The target was sigma-B regulation protein RsbU, a phosphoserine phosphatase from Cohnella, in a sequence that may cover just one domain: MSAPVTNDGYGGVSTVGRLLLMQDDLIQEADEAFCRLFGFTPHALTGIRFESILTRASQILYQLHFSPSLRLNGKVEEGRFTLKSGRAETVKIVVAAIAIQEGNEACYELLICQDR

The starting design was an 88-residue minibinder: QFLRALEILERYSRNPERYRRSGRPPPVRIIIFNLSEALPRLVESSRRLIRRLGRPDRRFVFEDGYADVYRRGDERVIVLYEYDERRR

Predicted complex (target, then binder):
């Protein structure tokens, strides 16, 4: 598991955020944990590309390797990137992703935590 | 897929004069993309491979790093260098 879960559910505070991406990498949904962890308001993320909240080197890594791997294999166990947080800070993150089906629409579910 | 990689690098590069990187900080992450296969392979930190590649054919500069592009016969390699932004 490339995105560790640091609590096991009830009564804890999640350290793993979740994004749902469309096939073109547009953010469809960001859960409350992701927004809290990285300082975003929920509606600020919907409709922008996931790569846009990464640093330039991370955007290149995402485009050249992570995204094609996800499209070809349906999952990527681990990608390490640098995020530009909603608090104007750079944060190292670890991302795991899987392709899922939501109704008639293929999407990607990303699990994201801070890389220590 | 090599042409698409060049398009991506061109889209993300910046004017080199704007950055004036004469004394580059050491990179903290070196990522090698071998683009001779259907899916790029990620090969990290191979100084031997980088020395074998020699002088890059092209260099793309961006705000937190640069990428060197190599064409050697059928081999297509991109080496991405990322600066450590946590140490500013």
């Amino acid at each position: 598991m490339s995105a560790p879960v640091t609590n096991d559910g009830y009564g804890g505070v999640s350290t793993v955020g979740r994004l749902l991406l469309m096939q073109d990498d547009l953010i469809q949904e960001a859960d409350e944990a992701f927004c809290r962890l990285f300082g975003f308001t929920p509606h600020a993320l919907t409709g922008i590309r996931f790569e846009s909240i990464l640093t330039r080197a991370s955007q290149i890594l995402y485009q050249l390797h992570f995204s094609p791997s996800l499209r070809l294999n349906g999952k990527v166990e681990e990608g390490r990137f640098t995020l530009k947080s909603g608090r104007a800070e750079t944060v190292k993150i670890v991302v795991a992703a899987i392709a899922i089906q939501e109704g008639n629409e293929a999407c990607y579910e990303l699990l994201i935590c801070q890389d220590r | 897929q090599f042409l698409r990689a060049l398009e991506i690098l061109e889209r993300y590069s910046r004017n080199p004069e704007r950055y004036r990187r004469s004394g580059r900080p050491p990179p903290v992450r070196i990522i090698i993309f071998n683009l001779s296969e259907a899916l790029p392979r990620l090969v990290e930190s191979s100084r031997r491979l980088i020395r074998r590649l020699g002088r890059p054919d092209r260099r793309f500069v961006f705000e937190d790093g640069y990428a060197d592009v190599y064409r050697r016969g059928d081999e297509r390699v991109i080496v991405l260098y990322e600066y450590d932004e946590r140490r500013r």

Every structure and every verdict on binding here came from computation, and none from a laboratory measurement.

The site was mostly a helical stretch of the target, running from Arg56 to Asn73. It offered a hydrophobic surface made of Ala57, Ile60, Leu61 and Leu64, with Pro68 and Leu72 farther along and polar residues such as Thr55 and Thr82 nearby. The binder met it with Ile8, Leu9 and Tyr12 from its first helix, several side chains from its strands, and loop residues including Leu39 and Asp64. In each trial, a script made one replacement in the parent, meaning the best design so far.

Trial 1 changed Arg11 to Trp in the binder's first helix, and the variant scored far below the parent. The arginine had made no lasting contact with the target, yet with tryptophan there the binder could not be placed with confidence. The contacts did not explain this. A bulky aromatic ring may have disturbed how the helix sat, but that was only a possibility.

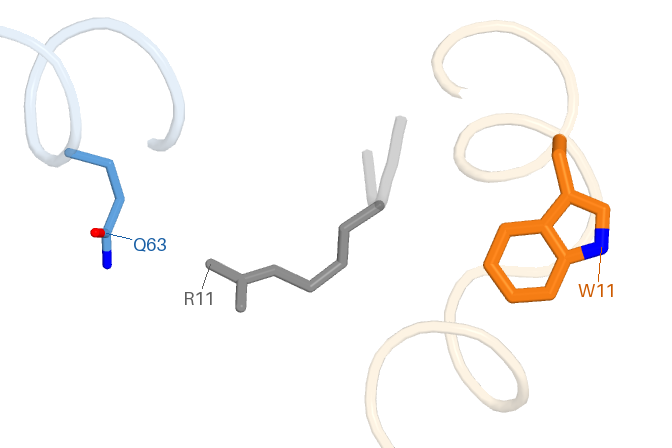
Binder Arg11 to Trp near target Gln63, with the variant laid onto the parent's pose, the old side chain in gray, the new one in orange and the target in blue. Here and below, any dashes link polar atoms that lie close in one sampled model; only those that persist from model to model count as bonds in the text.

Trial 2 took Glu82 to Lys in the binder's fifth strand, a replacement expected to hurt badly. The glutamate had rested against target Ala57 and formed a hydrogen bond with target Thr82, whereas the lysine variant had no reliable predicted pose. A carboxylate accepts hydrogen bonds, while lysine's longer, positive side chain donates them, so the swap probably spoiled a specific polar fit. The starting design remained the parent.

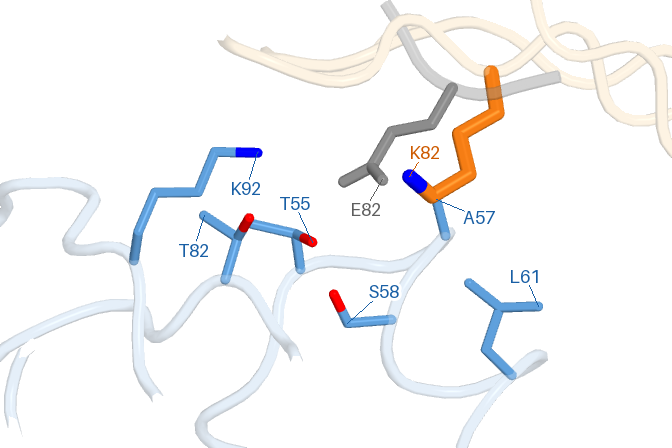
Binder Glu82 to Lys, shown with target Thr55, Ala57, Ser58, Leu61, Thr82 and Lys92.

In trial 3, Leu35 to Pro in a binder loop scored far above the parent. Neither residue kept in contact with the target, but the interface shifted elsewhere. Binder Ala5 and Ile31 gained packing against target Leu64, and binder Arg29 against target Leu61. Meanwhile, binder Phe33 lost its contacts with target Leu61, Leu64 and His65.

Proline's ring restricts the backbone, so it may have favored a loop shape that presented the rest of the binder better. On that reading, a residue outside the interface changed how the whole surface settled. The Pro35 design became the parent.

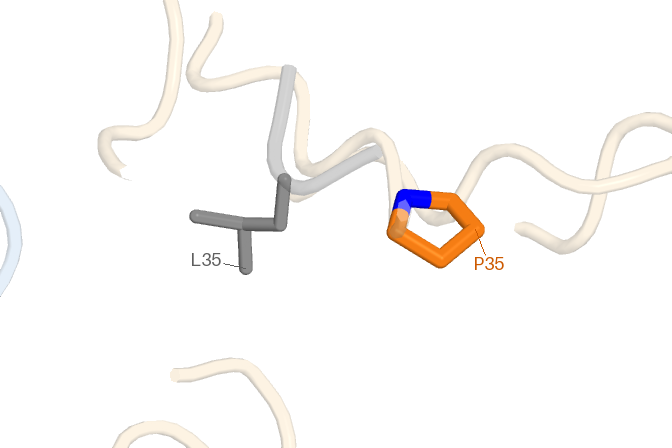
Binder Leu35 to Pro, with the old binder laid onto the new pose and no target residue close enough to draw.

Trial 4 turned Phe62 to Tyr in the binder's third strand and came out far below the parent. The phenylalanine ring had lain against target Arg56, Ala57 and Ile60. With tyrosine, no dependable arrangement of the complex emerged. The two side chains differ only by a hydroxyl, which suggested that this spot lacked either the room for that group or a hydrogen-bonding partner to offset the cost of burying it.

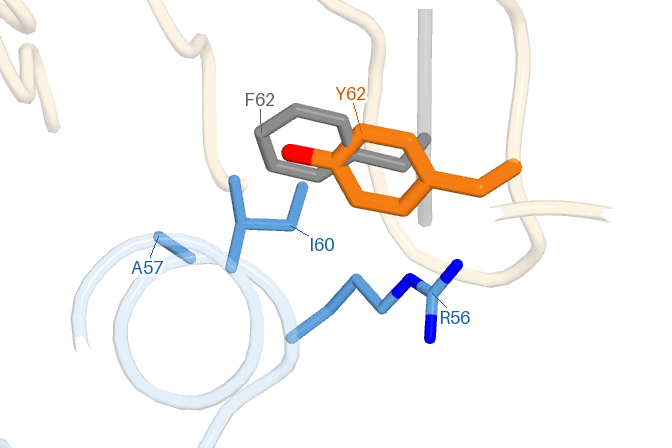
Binder Phe62 to Tyr beside target Arg56, Ala57 and Ile60.

Trial 5 repeated Glu82 to Lys, now in the binder carrying Pro35, and again it scored far below the parent. In this parent, the glutamate formed hydrogen bonds with target Thr55 and Thr82, touched Ala57 and made a salt bridge with Lys92. The variant could not be confidently positioned. Reversing the charge would have set one lysine near another, plausibly turning attraction into repulsion while also upsetting the hydrogen bonds.

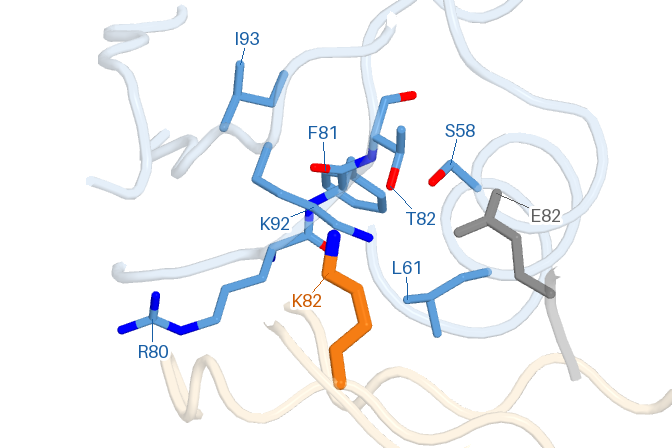
Binder Glu82 to Lys, laid onto the parent's pose, with target residues including Ser58, Leu61, Arg80, Thr82 and Lys92.

Leu39 to Lys, in a binder loop, was expected to hurt in trial 6. Leucine had covered target Pro68, Ser69 and Leu72, and lysine kept only the contact with Leu72. Lysine's carbon chain can lie along a hydrophobic surface, but it is unbranched and ends in a charge that prefers water. It probably filled this patch less well than leucine did.

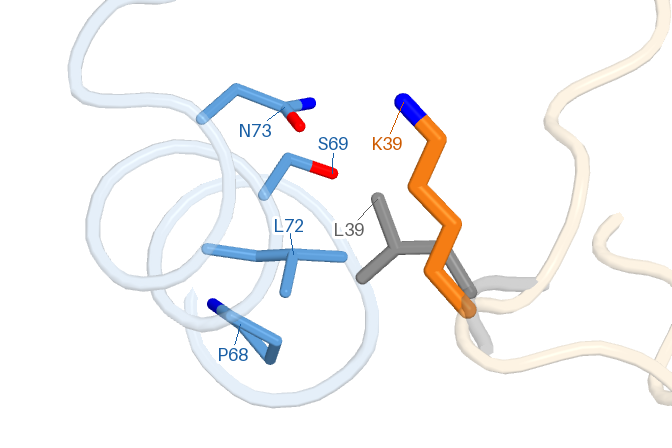
Binder Leu39 to Lys with target Pro68, Ser69, Leu72 and Asn73.

Trial 7 changed the binder's Glu82 to Thr, which scored far below the parent. Glutamate's links to target Thr55, Ala57, Thr82 and Lys92 gave way to a complex too uncertain to interpret. Threonine generally suits strands and can form hydrogen bonds, but it is short and neutral. Taken with the lysine results, this suggested that avoiding a positive charge was not enough, and that the position needed glutamate's reach, its negative charge or both.

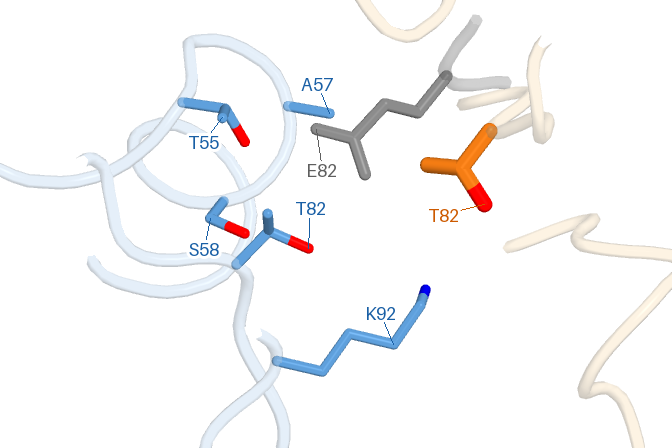
Binder Glu82 to Thr among the target's Thr55, Ala57, Ser58, Thr82 and Lys92.

In trial 8, Arg29 to Trp in the binder's first strand was expected to hurt a great deal. The arginine had leaned on target Leu61 while sitting close to the like charge of target Arg80. Removing that pairing might have looked attractive, but the tryptophan variant yielded no trustworthy pose. A slender, flexible side chain perhaps fitted where a broad, rigid ring could not.

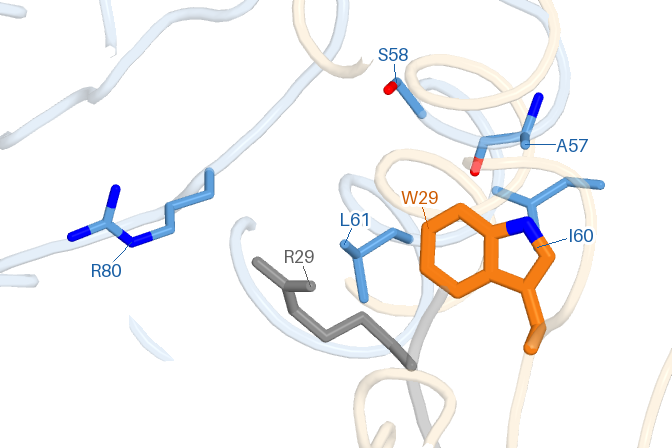
Binder Arg29 to Trp, laid onto the parent's pose, with target Ala57, Ser58, Ile60, Leu61 and Arg80.

Trial 9, Ala38 to Ile in a binder loop, scored about level with the parent. Alanine had only grazed target Leu72, and the larger isoleucine packed against it. Elsewhere, the hydrogen bond from binder Tyr12 to target Gln63 disappeared. The gain and loss may have cancelled, or neither may have mattered much. The replacement was not kept.

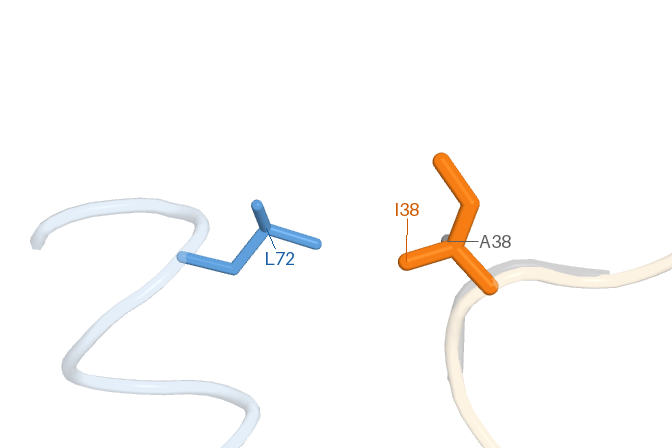
Binder Ala38 to Ile next to target Leu72.

Trial 10 changed Val28 to Pro, in the loop just before the binder's first strand, and scored above the parent. Neither side chain made a persistent contact with the target, so the contacts offered no explanation. One possibility was that proline steadied the entry to the strand carrying binder Arg29 and Ile31. The replacement was carried forward, giving a parent with both Pro28 and Pro35.

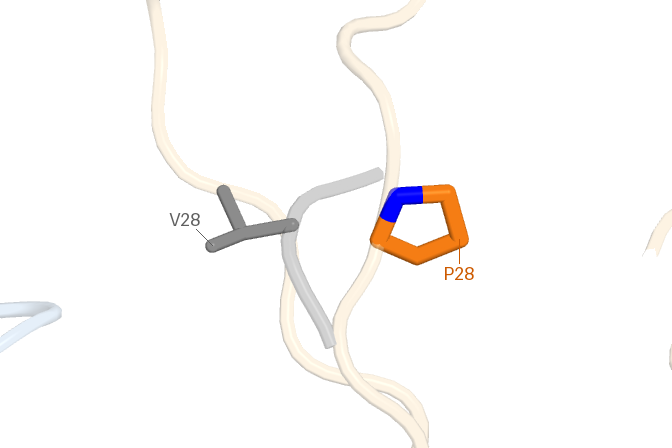
Binder Val28 to Pro, with no target residue near enough to show.

Arg41 to Ile, in the binder's second strand, made little difference in trial 11. Both side chains merely brushed target His65. Isoleucine is hydrophobic and well suited to strands, but it gained no real packing here, which probably left it little to add. The parent kept its arginine.

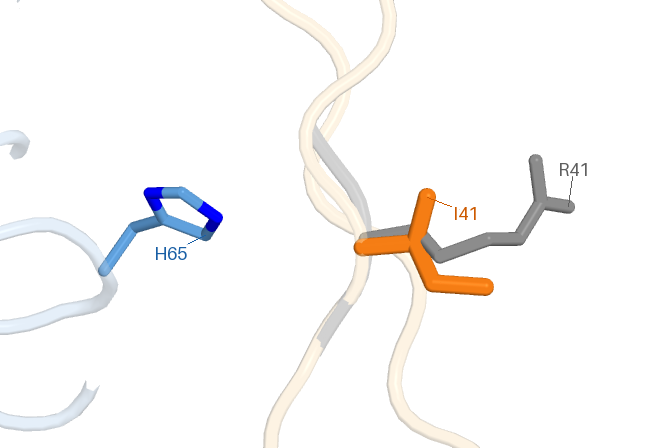
Binder Arg41 to Ile alongside target His65.

Trial 12 took the binder's loop residue Leu39 to Trp, and the result fell below the parent. Like lysine before it, tryptophan held on to target Leu72 but lost Pro68 and Ser69. A new backbone hydrogen bond from binder Pro40 to target His65 was not enough to compensate. Since a charged chain and a large aromatic ring lost the same contacts, leucine's compact, branched shape seemed to matter more than hydrophobicity alone.

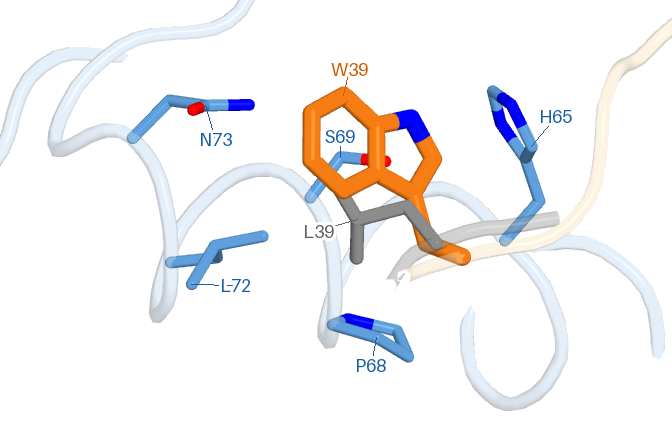
Binder Leu39 to Trp with target His65, Pro68, Ser69, Leu72 and Asn73.

In trial 13, Tyr81 to Arg in the binder's fifth strand was expected neither to help nor to hurt. Tyrosine had made glancing contact with target Ala57, and arginine made no consistent contact. Neighboring side chains in a strand point to opposite faces, which may explain why this position tolerated a change when binder Glu82 next door had not. The parent stayed as it was.

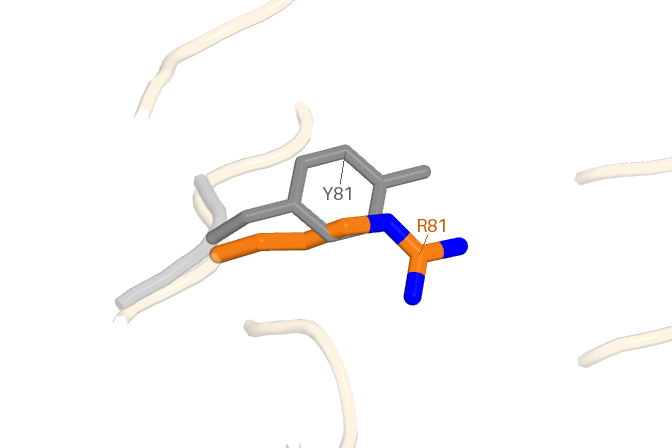
Binder Tyr81 to Arg, with no target residue within drawing range.

Trial 14 changed Pro27 to Val in a binder loop and scored much the same as the parent. Neither residue engaged the target in a sustained way. Although adding prolines at positions 28 and 35 had been favorable, removing this one had no clear cost, so proline's value appeared to depend on its exact place in the chain. Pro27 was retained.

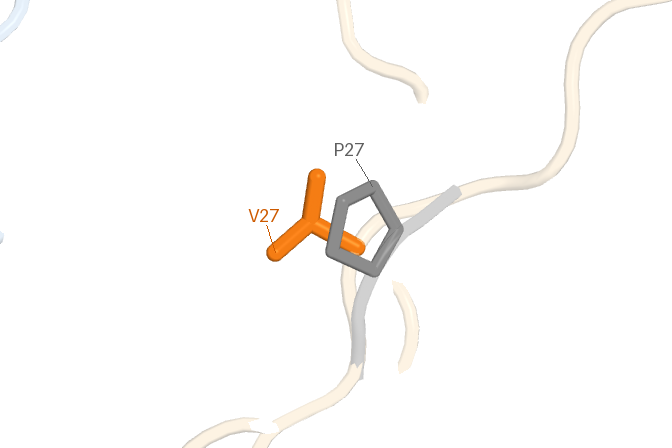
Binder Pro27 to Val, with no target residue close enough to appear.

Tyr12 to Gly, in the binder's first helix, left trial 15 on a par with the parent. Tyrosine had packed against target Arg56, Gln59 and Ile60 and formed a hydrogen bond with Gln63. Glycine preserved none of this, and it also tends to weaken helices, so the contacts did not account for the outcome. The tyrosine apparently contributed less to predicted binding than its position suggested. The replacement was not adopted.

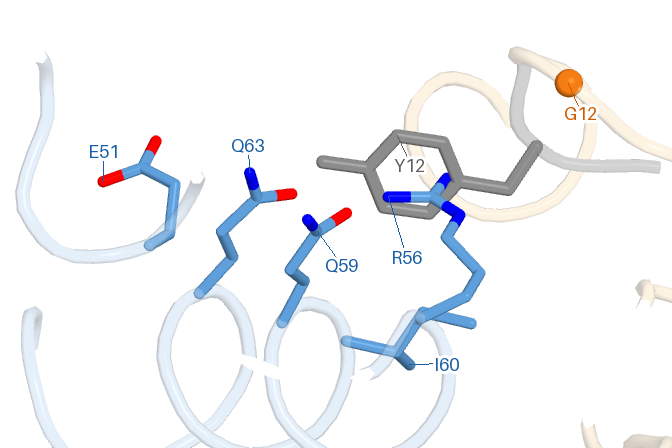
Binder Tyr12 to Gly with target Glu51, Arg56, Gln59, Ile60 and Gln63.

Trial 16 switched Arg11 to Glu in the same helix and scored roughly even with the parent. The arginine in this parent had a hydrogen bond to target Gln63, while glutamate found no regular partner. Binder Tyr12 also lost its hydrogen bond to target Gln63 and gained a backbone one with target Arg56. Arg11 stayed, but its positive charge seemed dispensable. The earlier tryptophan result may therefore have reflected bulk, although it came from a different parent.

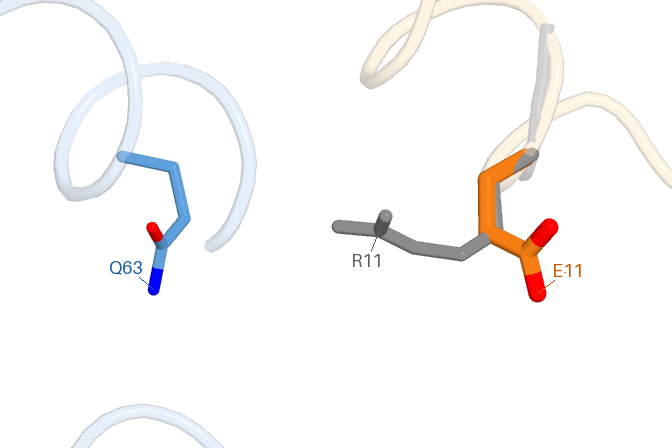
Binder Arg11 to Glu near target Gln63.

In trial 17, Ile8 to Leu in the binder's first helix brought no clear change. Isoleucine had sat against target Gln63 and Leu64, and leucine kept both while also reaching Ile60. The two are hydrophobic and alike in size, so they probably served about equally well despite the added contact. The parent kept Ile8.

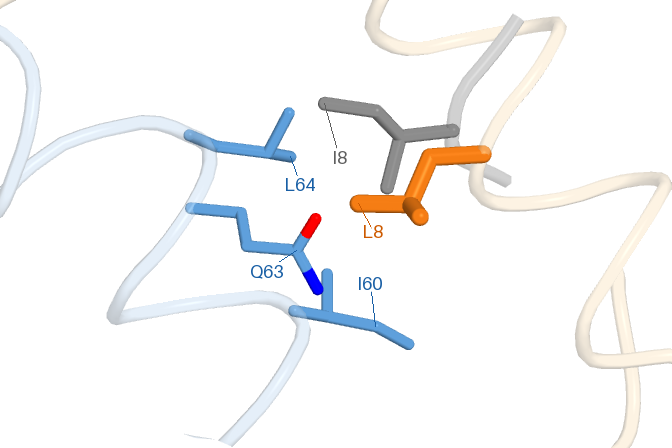
Binder Ile8 to Leu beside target Ile60, Gln63 and Leu64.

Trial 18 changed Glu85 to Gln in a binder loop, and it scored neither clearly above nor below the parent. Glutamate had skimmed target Thr90, and glutamine settled more closely against it. This replacement removed a charge while roughly preserving shape, and at the edge of the site that seemed to matter little. It was not carried forward.

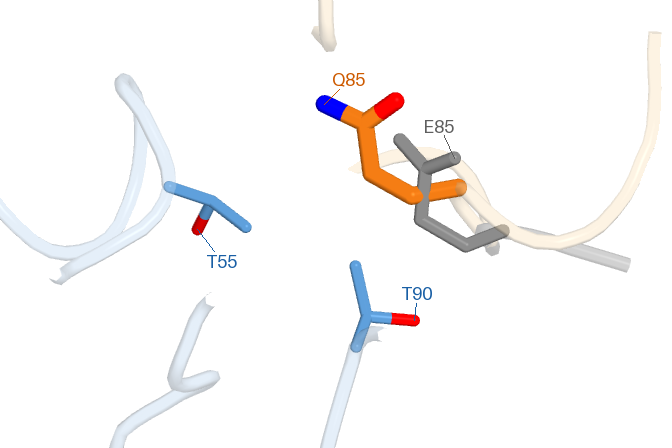
Binder Glu85 to Gln with target Thr55 and Thr90.

The best design overall came from trial 10 and carried Leu35 to Pro and Val28 to Pro. It scored far above the starting design, and its interface was predicted with confidence.

Its sequence was: QFLRALEILERYSRNPERYRRSGRPPPPRIIIFNPSEALPRLVESSRRLIRRLGRPDRRFVFEDGYADVYRRGDERVIVLYEYDERRR

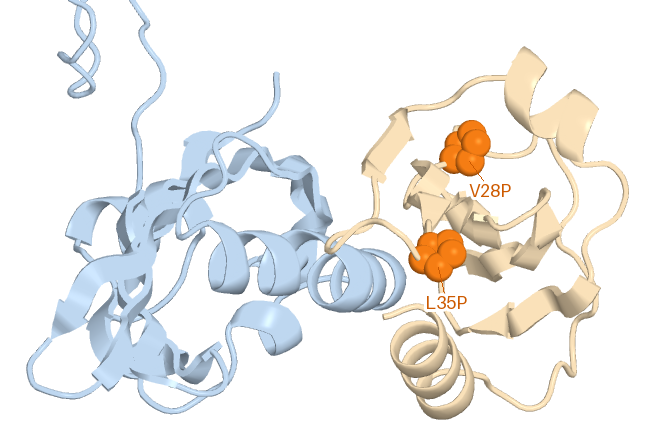
The whole final complex, with the target in pale blue, the binder in pale orange and the replaced side chains, Pro28 and Pro35, as orange spheres.

Taken together, the predictions favored a binder that covered the target's Ile60, Leu61 and Leu64 with nonpolar side chains. In the final design these were Ala5, Ile8, Leu9, Ile31, Phe62 and Leu80, though only positions 8 and 62 were tested. Position 8 accepted either isoleucine or leucine, while position 62 favored an aromatic ring without a hydroxyl. Binder position 39 did best with leucine against target Pro68, Ser69 and Leu72, and binder position 29 with a flexible arginine along target Leu61 and Arg80.

The clearest polar preference was for glutamate at binder position 82, within hydrogen-bonding reach of target Thr55 and Thr82. By comparison, the binder's side-chain hydrogen bonds to target Gln63 appeared optional, and extra packing from binder positions 38 and 85 brought no clear gain.

The replacements to avoid, as predicted, were lysine or threonine at binder position 82, tyrosine at 62, lysine at 39, and tryptophan at 11, 29 or 39. What the predictions favored was keeping the well-fitted contact residues and placing proline at loop positions 28 and 35, where it may have held those residues in a better arrangement against the target.